Nanobody variants against a Saccharospirillum HPt domain-containing protein

Target sequence: MSEQNPEPSDHLDEATLNELEALLEDDFVDLVETFLKDAQVRYDELAQTVKSTVAEDIRRAAHSFKGSSLNVGATRLAALCRELEDHAREGRIVYAKELLENIHHEMTVVDTLFRQRYL

Starting nanobody (VHH) sequence: EVQLVESGGGVVQPGGSLRLSCAASGFTIGFRSMYWYRQAAGIERELIASITSKGTTKYVDSVKGRFTISRDNSENTMYLQMNSLRAEDTGLYYCARRQVDVATRTGTIGYWGQGTLVTVSS

Computed backbone of the complex, before any changes:
């Protein structure tokens, strides 16, 4: 029996990561570690806004997490954050809890891939 | 949690030697650049030596040839061997690590140890 690992290209923008690695050299590992720490903080903040059910707070937190995810090439995570941001912008928060769960799962996948590859 | 703990400081005669240690926890030192700074009384911390993940070392002119930075990745520890010590080497010695801001992708020193005192009595 074989166990299928997540395909990195399904989650990560390899071109972005290769460019960042070349540009930042030793600082690239620090970027990855900082991102993973920041991601947990941003997830916790986003989860808090989802509990508050204030759409503008959800939108701002999702926008911010989307931005940091794009900066490290975590494109699937960014897409999930964008989806939550878009719903919140329209005042539709009924899906916020489900999207938050999807974001957490994807964050875990990215954490695993980054630790395996760079840390 | 990232922690850096310096040790090995002390009082030494001019011309003497000391070996400083920086024990790291919460991260692996071998994958990134690490730094030694020193601070004499009443002035700002001065970068004196660095080592990259690949082992490339750099030194300021005032310590070049006398100080050697190294690391032992199996012990997660960085060292500063200080030879031919002079009175002007007196100060508090810190190891340091950068932290990179995700938004700007630029780094500053984000982690410091508490320092170890080196006194070179003239």
């Amino acid at each position: 029996m074989s166990e299928q690992n997540p395909e990195p290209s399904d989650h990560l923008d390899e071109a972005t990561l290769n460019e960042l690695e070349a540009l930042l050299e030793d600082d690239f590992v620090d970027l990855v570690e900082t991102f993973l720490k920041d991601a947990q903080v941003r997830y916790d903040e986003l989860a808090q806004t989802v509990k508050s059910t204030v759409a503008e707070d959800i939108r701002r937190a999702a926008h911010s997490f989307k931005g940091s995810s794009l900066n490290v090439g975590a494109t699937r995570l960014a897409a999930l954050c964008r989806e939550l941001e878009d719903h919140a912008r329209e005042g539709r928060i009924v899906y916020a809890k489900e999207l938050l769960e999807n974001i957490h799962h994807e964050m875990t996948v990215v954490d695993t891939l980054f630790r395996q590859r760079y840390l | 949690e990232v922690q850096l703990v310096e040790s090995g400081g002390g009082v030494v005669q001019p011309g003497g030697s000391l070996r400083l240690s920086c024990a790291a926890s919460g991260f692996t030192i071998g994958f990134r650049s690490m730094y030694w700074y020193r601070q004499a009384a009443g002035i700002e911390r001065e970068l004196i030596a660095s080592i990259t993940s690949k082992g490339t070392t750099k030194y300021v002119d005032s310590v070049k040839g006398r100080f050697t930075i190294s690391r032992d990745n199996s012990e997660n520890t960085m060292y500063l061997q200080m030879n031919s010590l002079r009175a002007e080497d007196t100060g508090l010695y810190y190891c340091a690590r950068r932290q990179v801001d995700v938004a700007t992708r630029t780094g500053t020193i984000g982690y410091w140890g508490q320092g170890t005192l080196v006194t070179v009595s003239s």

The site on the target is mostly helical. Its helices contribute hydrophobic and aromatic residues (Leu20, Leu23, Leu24, Val29, Leu31, Phe35, Val72, Tyr118), acidic residues (Asp27, Asp30, Glu33, Asp38), and Thr34, Lys37, Ser68 and Asn71, while Asp26 and Leu119 lie in loops. Numbering is sequential along each chain and follows no antibody scheme. All structures and outcomes here are computed from models of the interface rather than measured. Each mutant is made from, and compared with, the best design so far, called the incumbent.

1. S53N changes a CDR2 serine of the starting design, which has no reliable placement on the target. The mutation is predicted to be harmful. The mutant cannot be placed reliably either, so there are no contacts to explain the result.

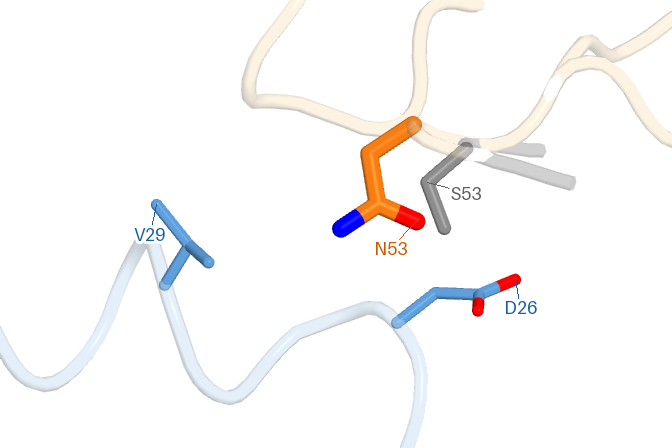
S53N is shown near target Asp26 and Val29, with the old side chain gray, the new one orange and target residues blue. Dashes in these pictures mark polar contacts in a single prediction; a bond that most other predictions lack is treated as absent in the text.

2. F31L replaces an aromatic CDR1 residue whose contacts in the starting design are unknown. It is predicted to be very helpful, and the mutant becomes the incumbent. The nanobody now takes a defined position, with its Leu31 against target Leu119. A smaller, branched hydrophobic side chain may fit there more easily than a ring.

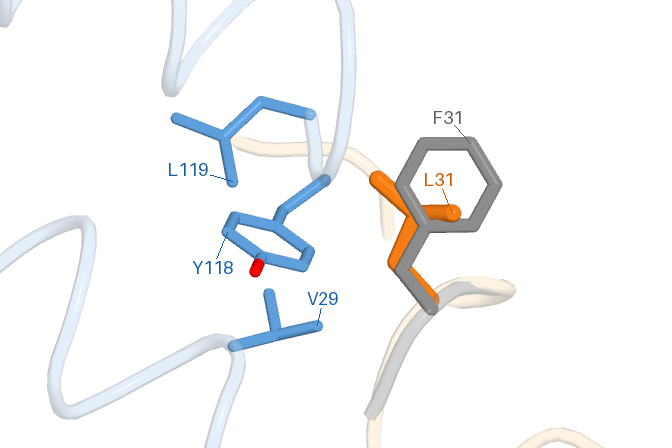
F31L is shown with target Val29, Tyr118 and Leu119.

3. G107A adds a methyl group to a CDR3 glycine that only grazes target Asp27. The predicted effect is very harmful. Ala107 presses against Asp27, binder Arg97 loses its salt bridge to target Glu33, and the backbone hydrogen bond of binder Val100 moves from target Thr34 to Asp30. Even this little extra bulk seems to shift the loop.

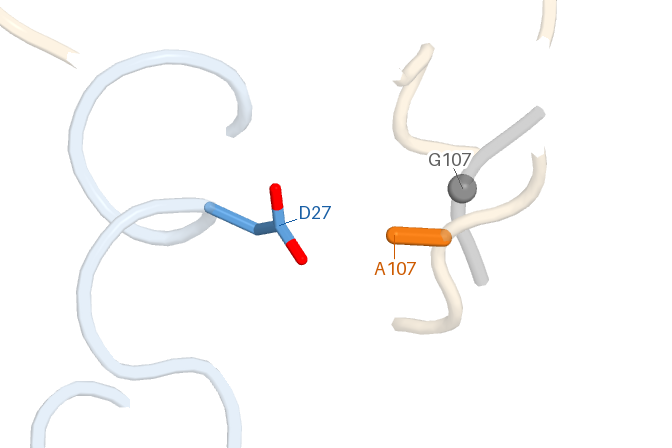
G107A appears beside target Asp27.

4. R97K exchanges one basic residue for another in CDR3, where Arg97 forms salt bridges with target Asp30 and Glu33. This is predicted to be helpful and is carried forward with F31L. Lys97 makes the same two bridges, so the contacts alone do not explain the gain. Its more compact charged group may sit better between the carboxylates.

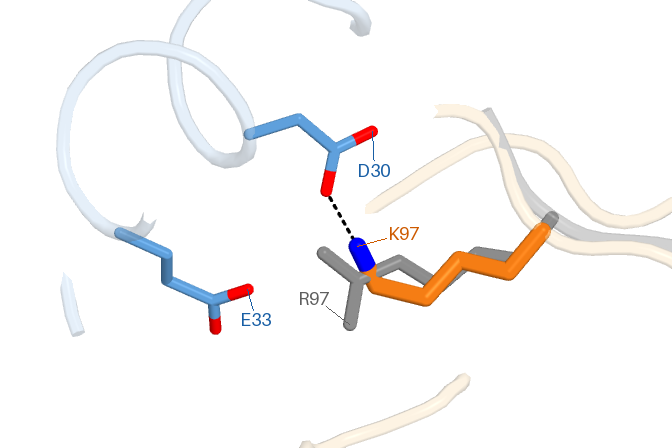
R97K is drawn with target Asp30 and Glu33.

5. R32K makes the same exchange in CDR1, where Arg32 rests against target Val29 and forms salt bridges with Asp30 and Glu33. The mutation is predicted to be very harmful. Lys32 keeps both bridges but loses the Val29 contact. In CDR3, Val100 loses its backbone hydrogen bond to target Thr34, while Ala103 gains one to target Asn71. Charge alone appears insufficient, and arginine's reach and shape probably matter too.

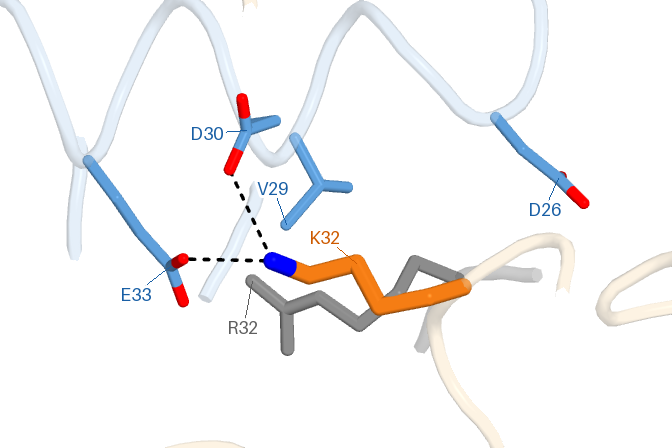
R32K is shown among target Asp26, Val29, Asp30 and Glu33.

6. Y111M replaces a CDR3 tyrosine that hydrogen-bonds to target Lys37. It is predicted to be harmless but brings no gain, so the incumbent stays. Met111 has no consistent contact with the target, which suggests that the bond to Lys37 contributes little.

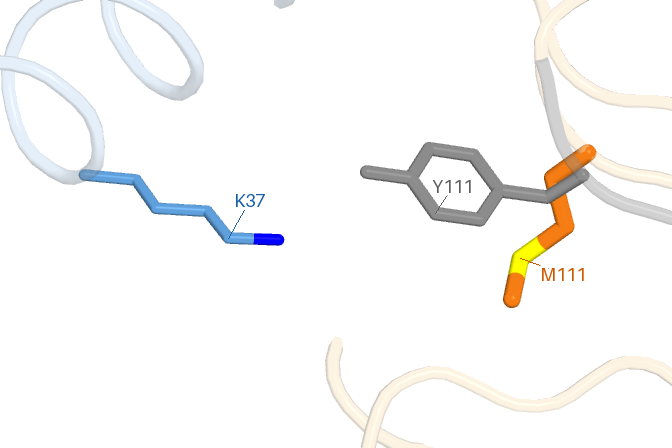
Y111M appears with target Lys37.

7. R32Y puts an aromatic ring in place of the CDR1 arginine that touches target Val29 and pairs with Asp30 and Glu33. A very harmful effect is predicted. Tyr32 lies against Val29 and Asp30 and hydrogen-bonds to Glu33, but forms no salt bridges. The backbone of binder Val100 trades target Thr34 for Asp30, and that of Ala103 bonds to target Asn71. Packing without the charge appears insufficient as well.

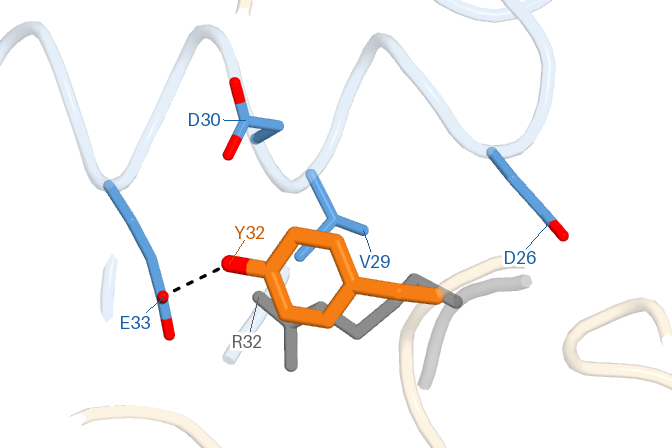
R32Y is drawn with target Asp26, Val29, Asp30 and Glu33.

8. S33D alters a CDR1 serine that sits against target Asp26 and hydrogen-bonds to it through both backbone and side chain. The change is predicted to be very harmful, and the nanobody no longer has a dependable position. The likely cause is repulsion between the new carboxylate and Asp26.

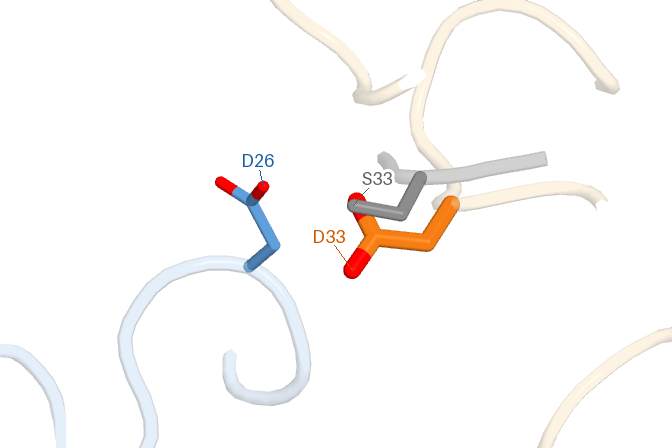
S33D is shown beside target Asp26.

9. R105E reverses the charge of a CDR3 residue that leans on target Leu20 and hydrogen-bonds to the backbone of target Asn71. The reversal is predicted to be harmful. Glu105 only brushes target Leu20, Leu24, Leu31 and Asn71. A shorter side chain ending in a carboxylate is probably a poor partner for these leucines.

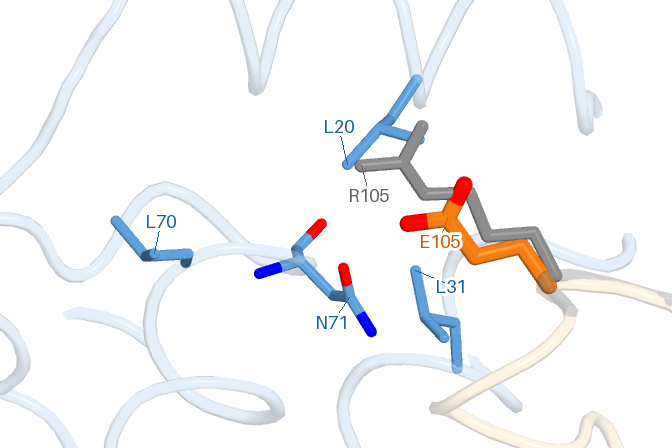
R105E appears with target Leu20, Leu31, Leu70 and Asn71.

10. K97N puts a short, neutral amide in place of the CDR3 lysine that bridges to target Asp30 and Glu33. This is predicted to be very harmful, leaving no well-defined complex. Since arginine and lysine both make those bridges, the position seems to need a long, positively charged side chain.

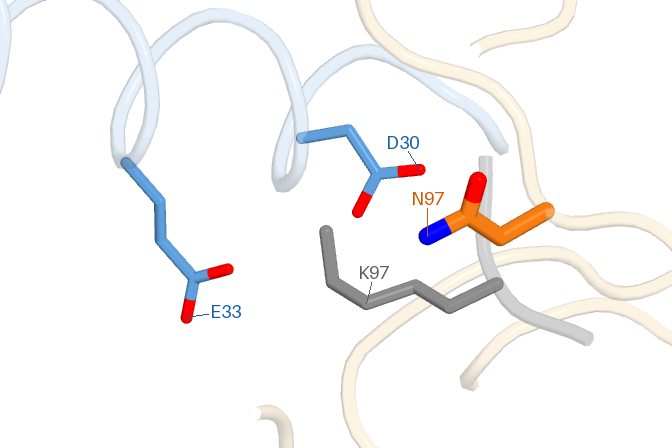
K97N is shown with target Asp30 and Glu33.

11. R32N brings the same amide to CDR1, replacing the arginine that contacts target Val29, Asp30 and Glu33. The predicted effect is harmful. Asn32 makes only faint contact with those three and Asp26, probably because it is short and uncharged. The backbone bond of binder Val100 again moves from target Thr34 to Asp30, and binder Ala103 gains one to target Asn71.

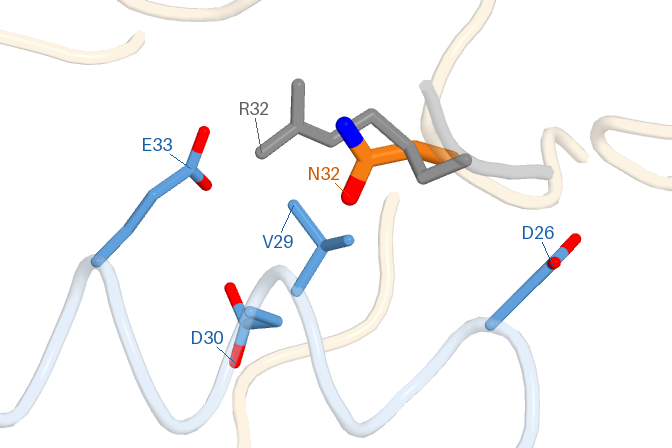
R32N appears among target Asp26, Val29, Asp30 and Glu33.

12. R32A substitutes a methyl group for that arginine side chain, which in the incumbent meets target Val29 and the Asp30 and Glu33 carboxylates. It is predicted to be harmful. Ala32 just reaches target Asp26, and the CDR3 backbone bonds rearrange as with R32N. All four replacements lose the bond from binder Val100 to target Thr34, so Arg32 may help to position CDR3. The contacts do not explain why alanine and asparagine cost less than lysine and tyrosine.

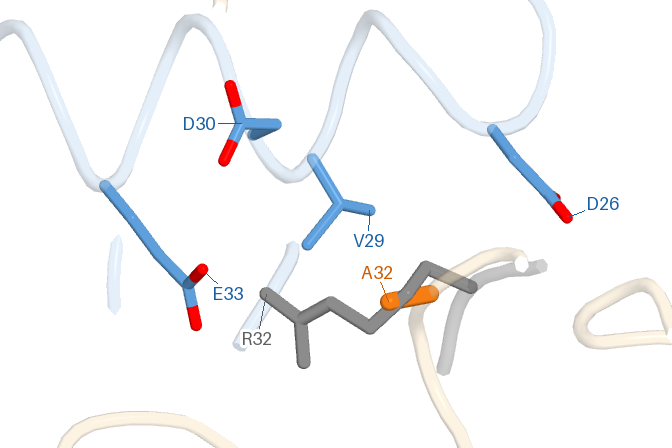
R32A is drawn with target Asp26, Val29, Asp30 and Glu33.

13. A103H enlarges a CDR3 residue in light contact with target Asn71. The mutation is predicted to be harmless, with no advantage, and is not kept. His103 hydrogen-bonds to target Arg42, and binder Arg105 gains packing against target Leu31. These additions may be offset by the cost of taking polar groups out of water.

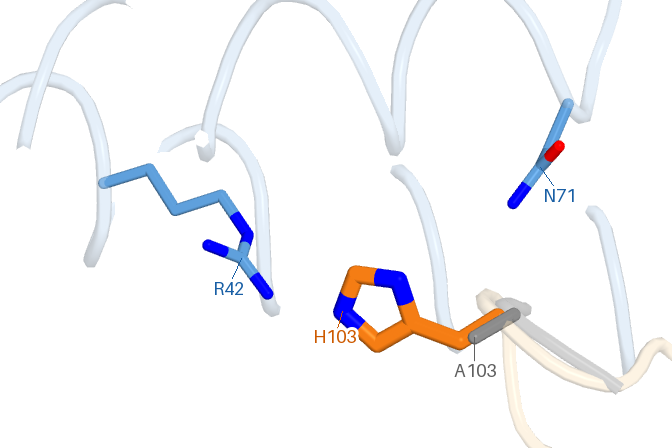
A103H is shown with target Arg42 and Asn71.

14. G107I places a branched hydrophobic side chain at the CDR3 glycine that skims target Asp27. It is predicted to be very harmful, and the mutant cannot be placed with confidence. Together with G107A, this suggests that there is no room for a side chain, or that the loop needs glycine's backbone freedom.

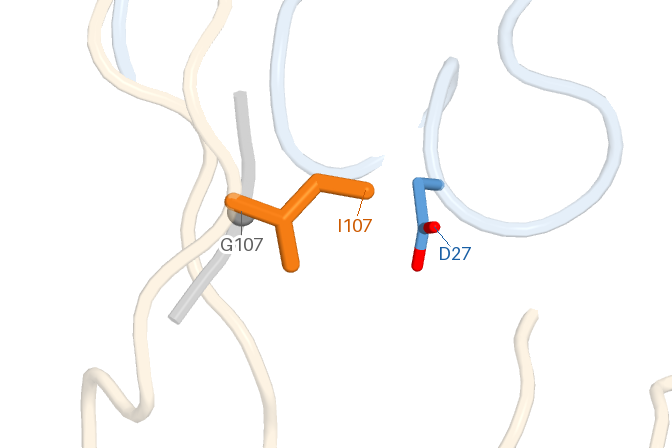
G107I appears beside target Asp27.

15. R98G removes a CDR3 side chain that lies along target Asp27 and forms a salt bridge with it. The removal is predicted to be harmless, and with nothing gained the incumbent keeps Arg98. Gly98 has only a slight contact with target Asp30. The bridge to Asp27 apparently matters much less than those to Asp30 and Glu33.

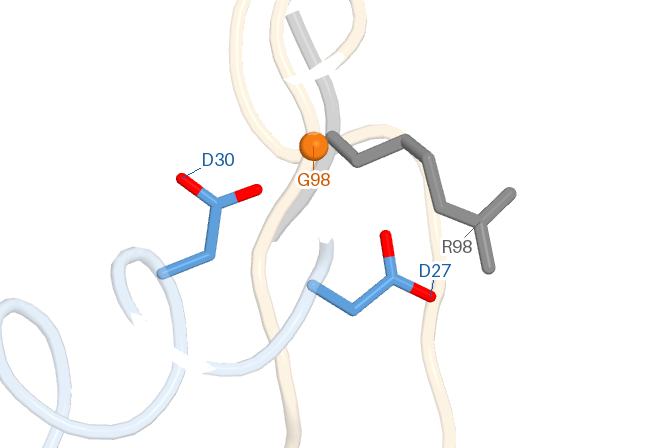
R98G is drawn with target Asp27 and Asp30.

16. R105I puts a hydrophobic residue in place of the CDR3 arginine that touches target Leu20 and bonds to the backbone of target Asn71. It is predicted to be helpful, and the mutant becomes the incumbent. Ile105 nestles against target Leu20, Leu24 and Leu31, while binder Ala103 gains a backbone hydrogen bond to target Asn71. A nonpolar side chain probably suits this leucine cluster better than either charge.

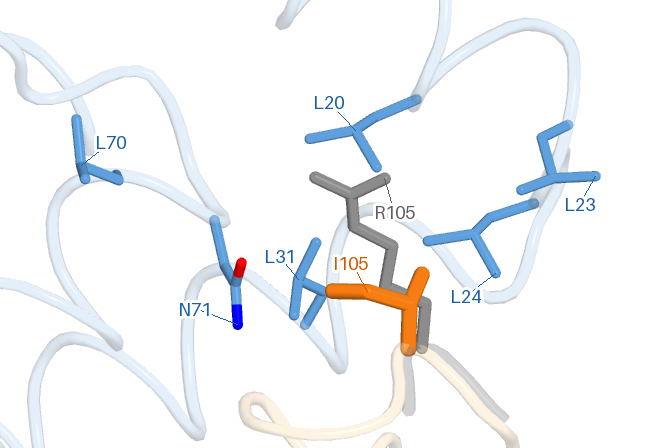
R105I is shown with target Leu20, Leu23, Leu24, Leu31, Leu70 and Asn71.

The best design overall is F31L/R97K/R105I: EVQLVESGGGVVQPGGSLRLSCAASGFTIGLRSMYWYRQAAGIERELIASITSKGTTKYVDSVKGRFTISRDNSENTMYLQMNSLRAEDTGLYYCAKRQVDVATITGTIGYWGQGTLVTVSS

It is predicted to be far better than the starting design, although confidence in its modelled interface is only moderate.

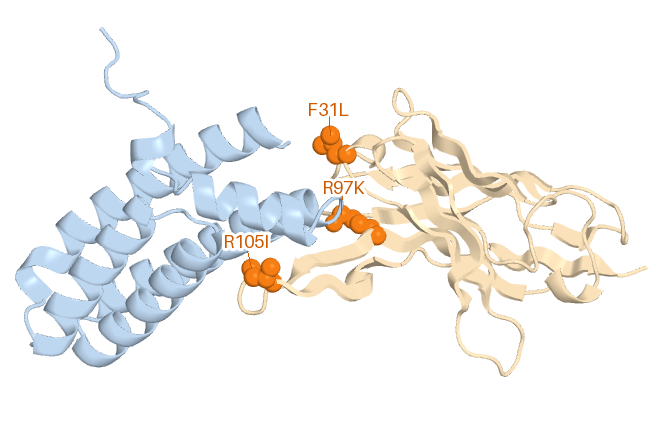
The whole final complex is shown with the target pale blue, the binder pale orange and the side chains changed by F31L/R97K/R105I as orange spheres.

The predictions favor a binder that meets the target's acidic residues with positive charges and hydrogen-bond donors. Target Asp30 and Glu33 pair with two binder positions: 32, where arginine beats every replacement tried, and 97, where lysine does better than arginine. Target Asp26 takes hydrogen bonds from binder Ser33 and Ser53, and a small hydroxyl side chain is preferred over the one alternative tried at each.

For the nonpolar surfaces, the predictions favor aliphatic side chains, with binder Leu31 on target Leu119 and binder Ile105 on target Leu20, Leu24 and Leu31. Binder Val100 and Val102 also pack around target Leu31 and make backbone hydrogen bonds to target Thr34 and Asn71 respectively, though no mutant tests them. Binder positions 98, 103 and 111 each tolerate the one change tried.

The predictions disfavor acidic residues at binder positions 33 and 105, a short neutral residue at 97, any of the tested substitutes for Arg32, and added bulk at Gly107.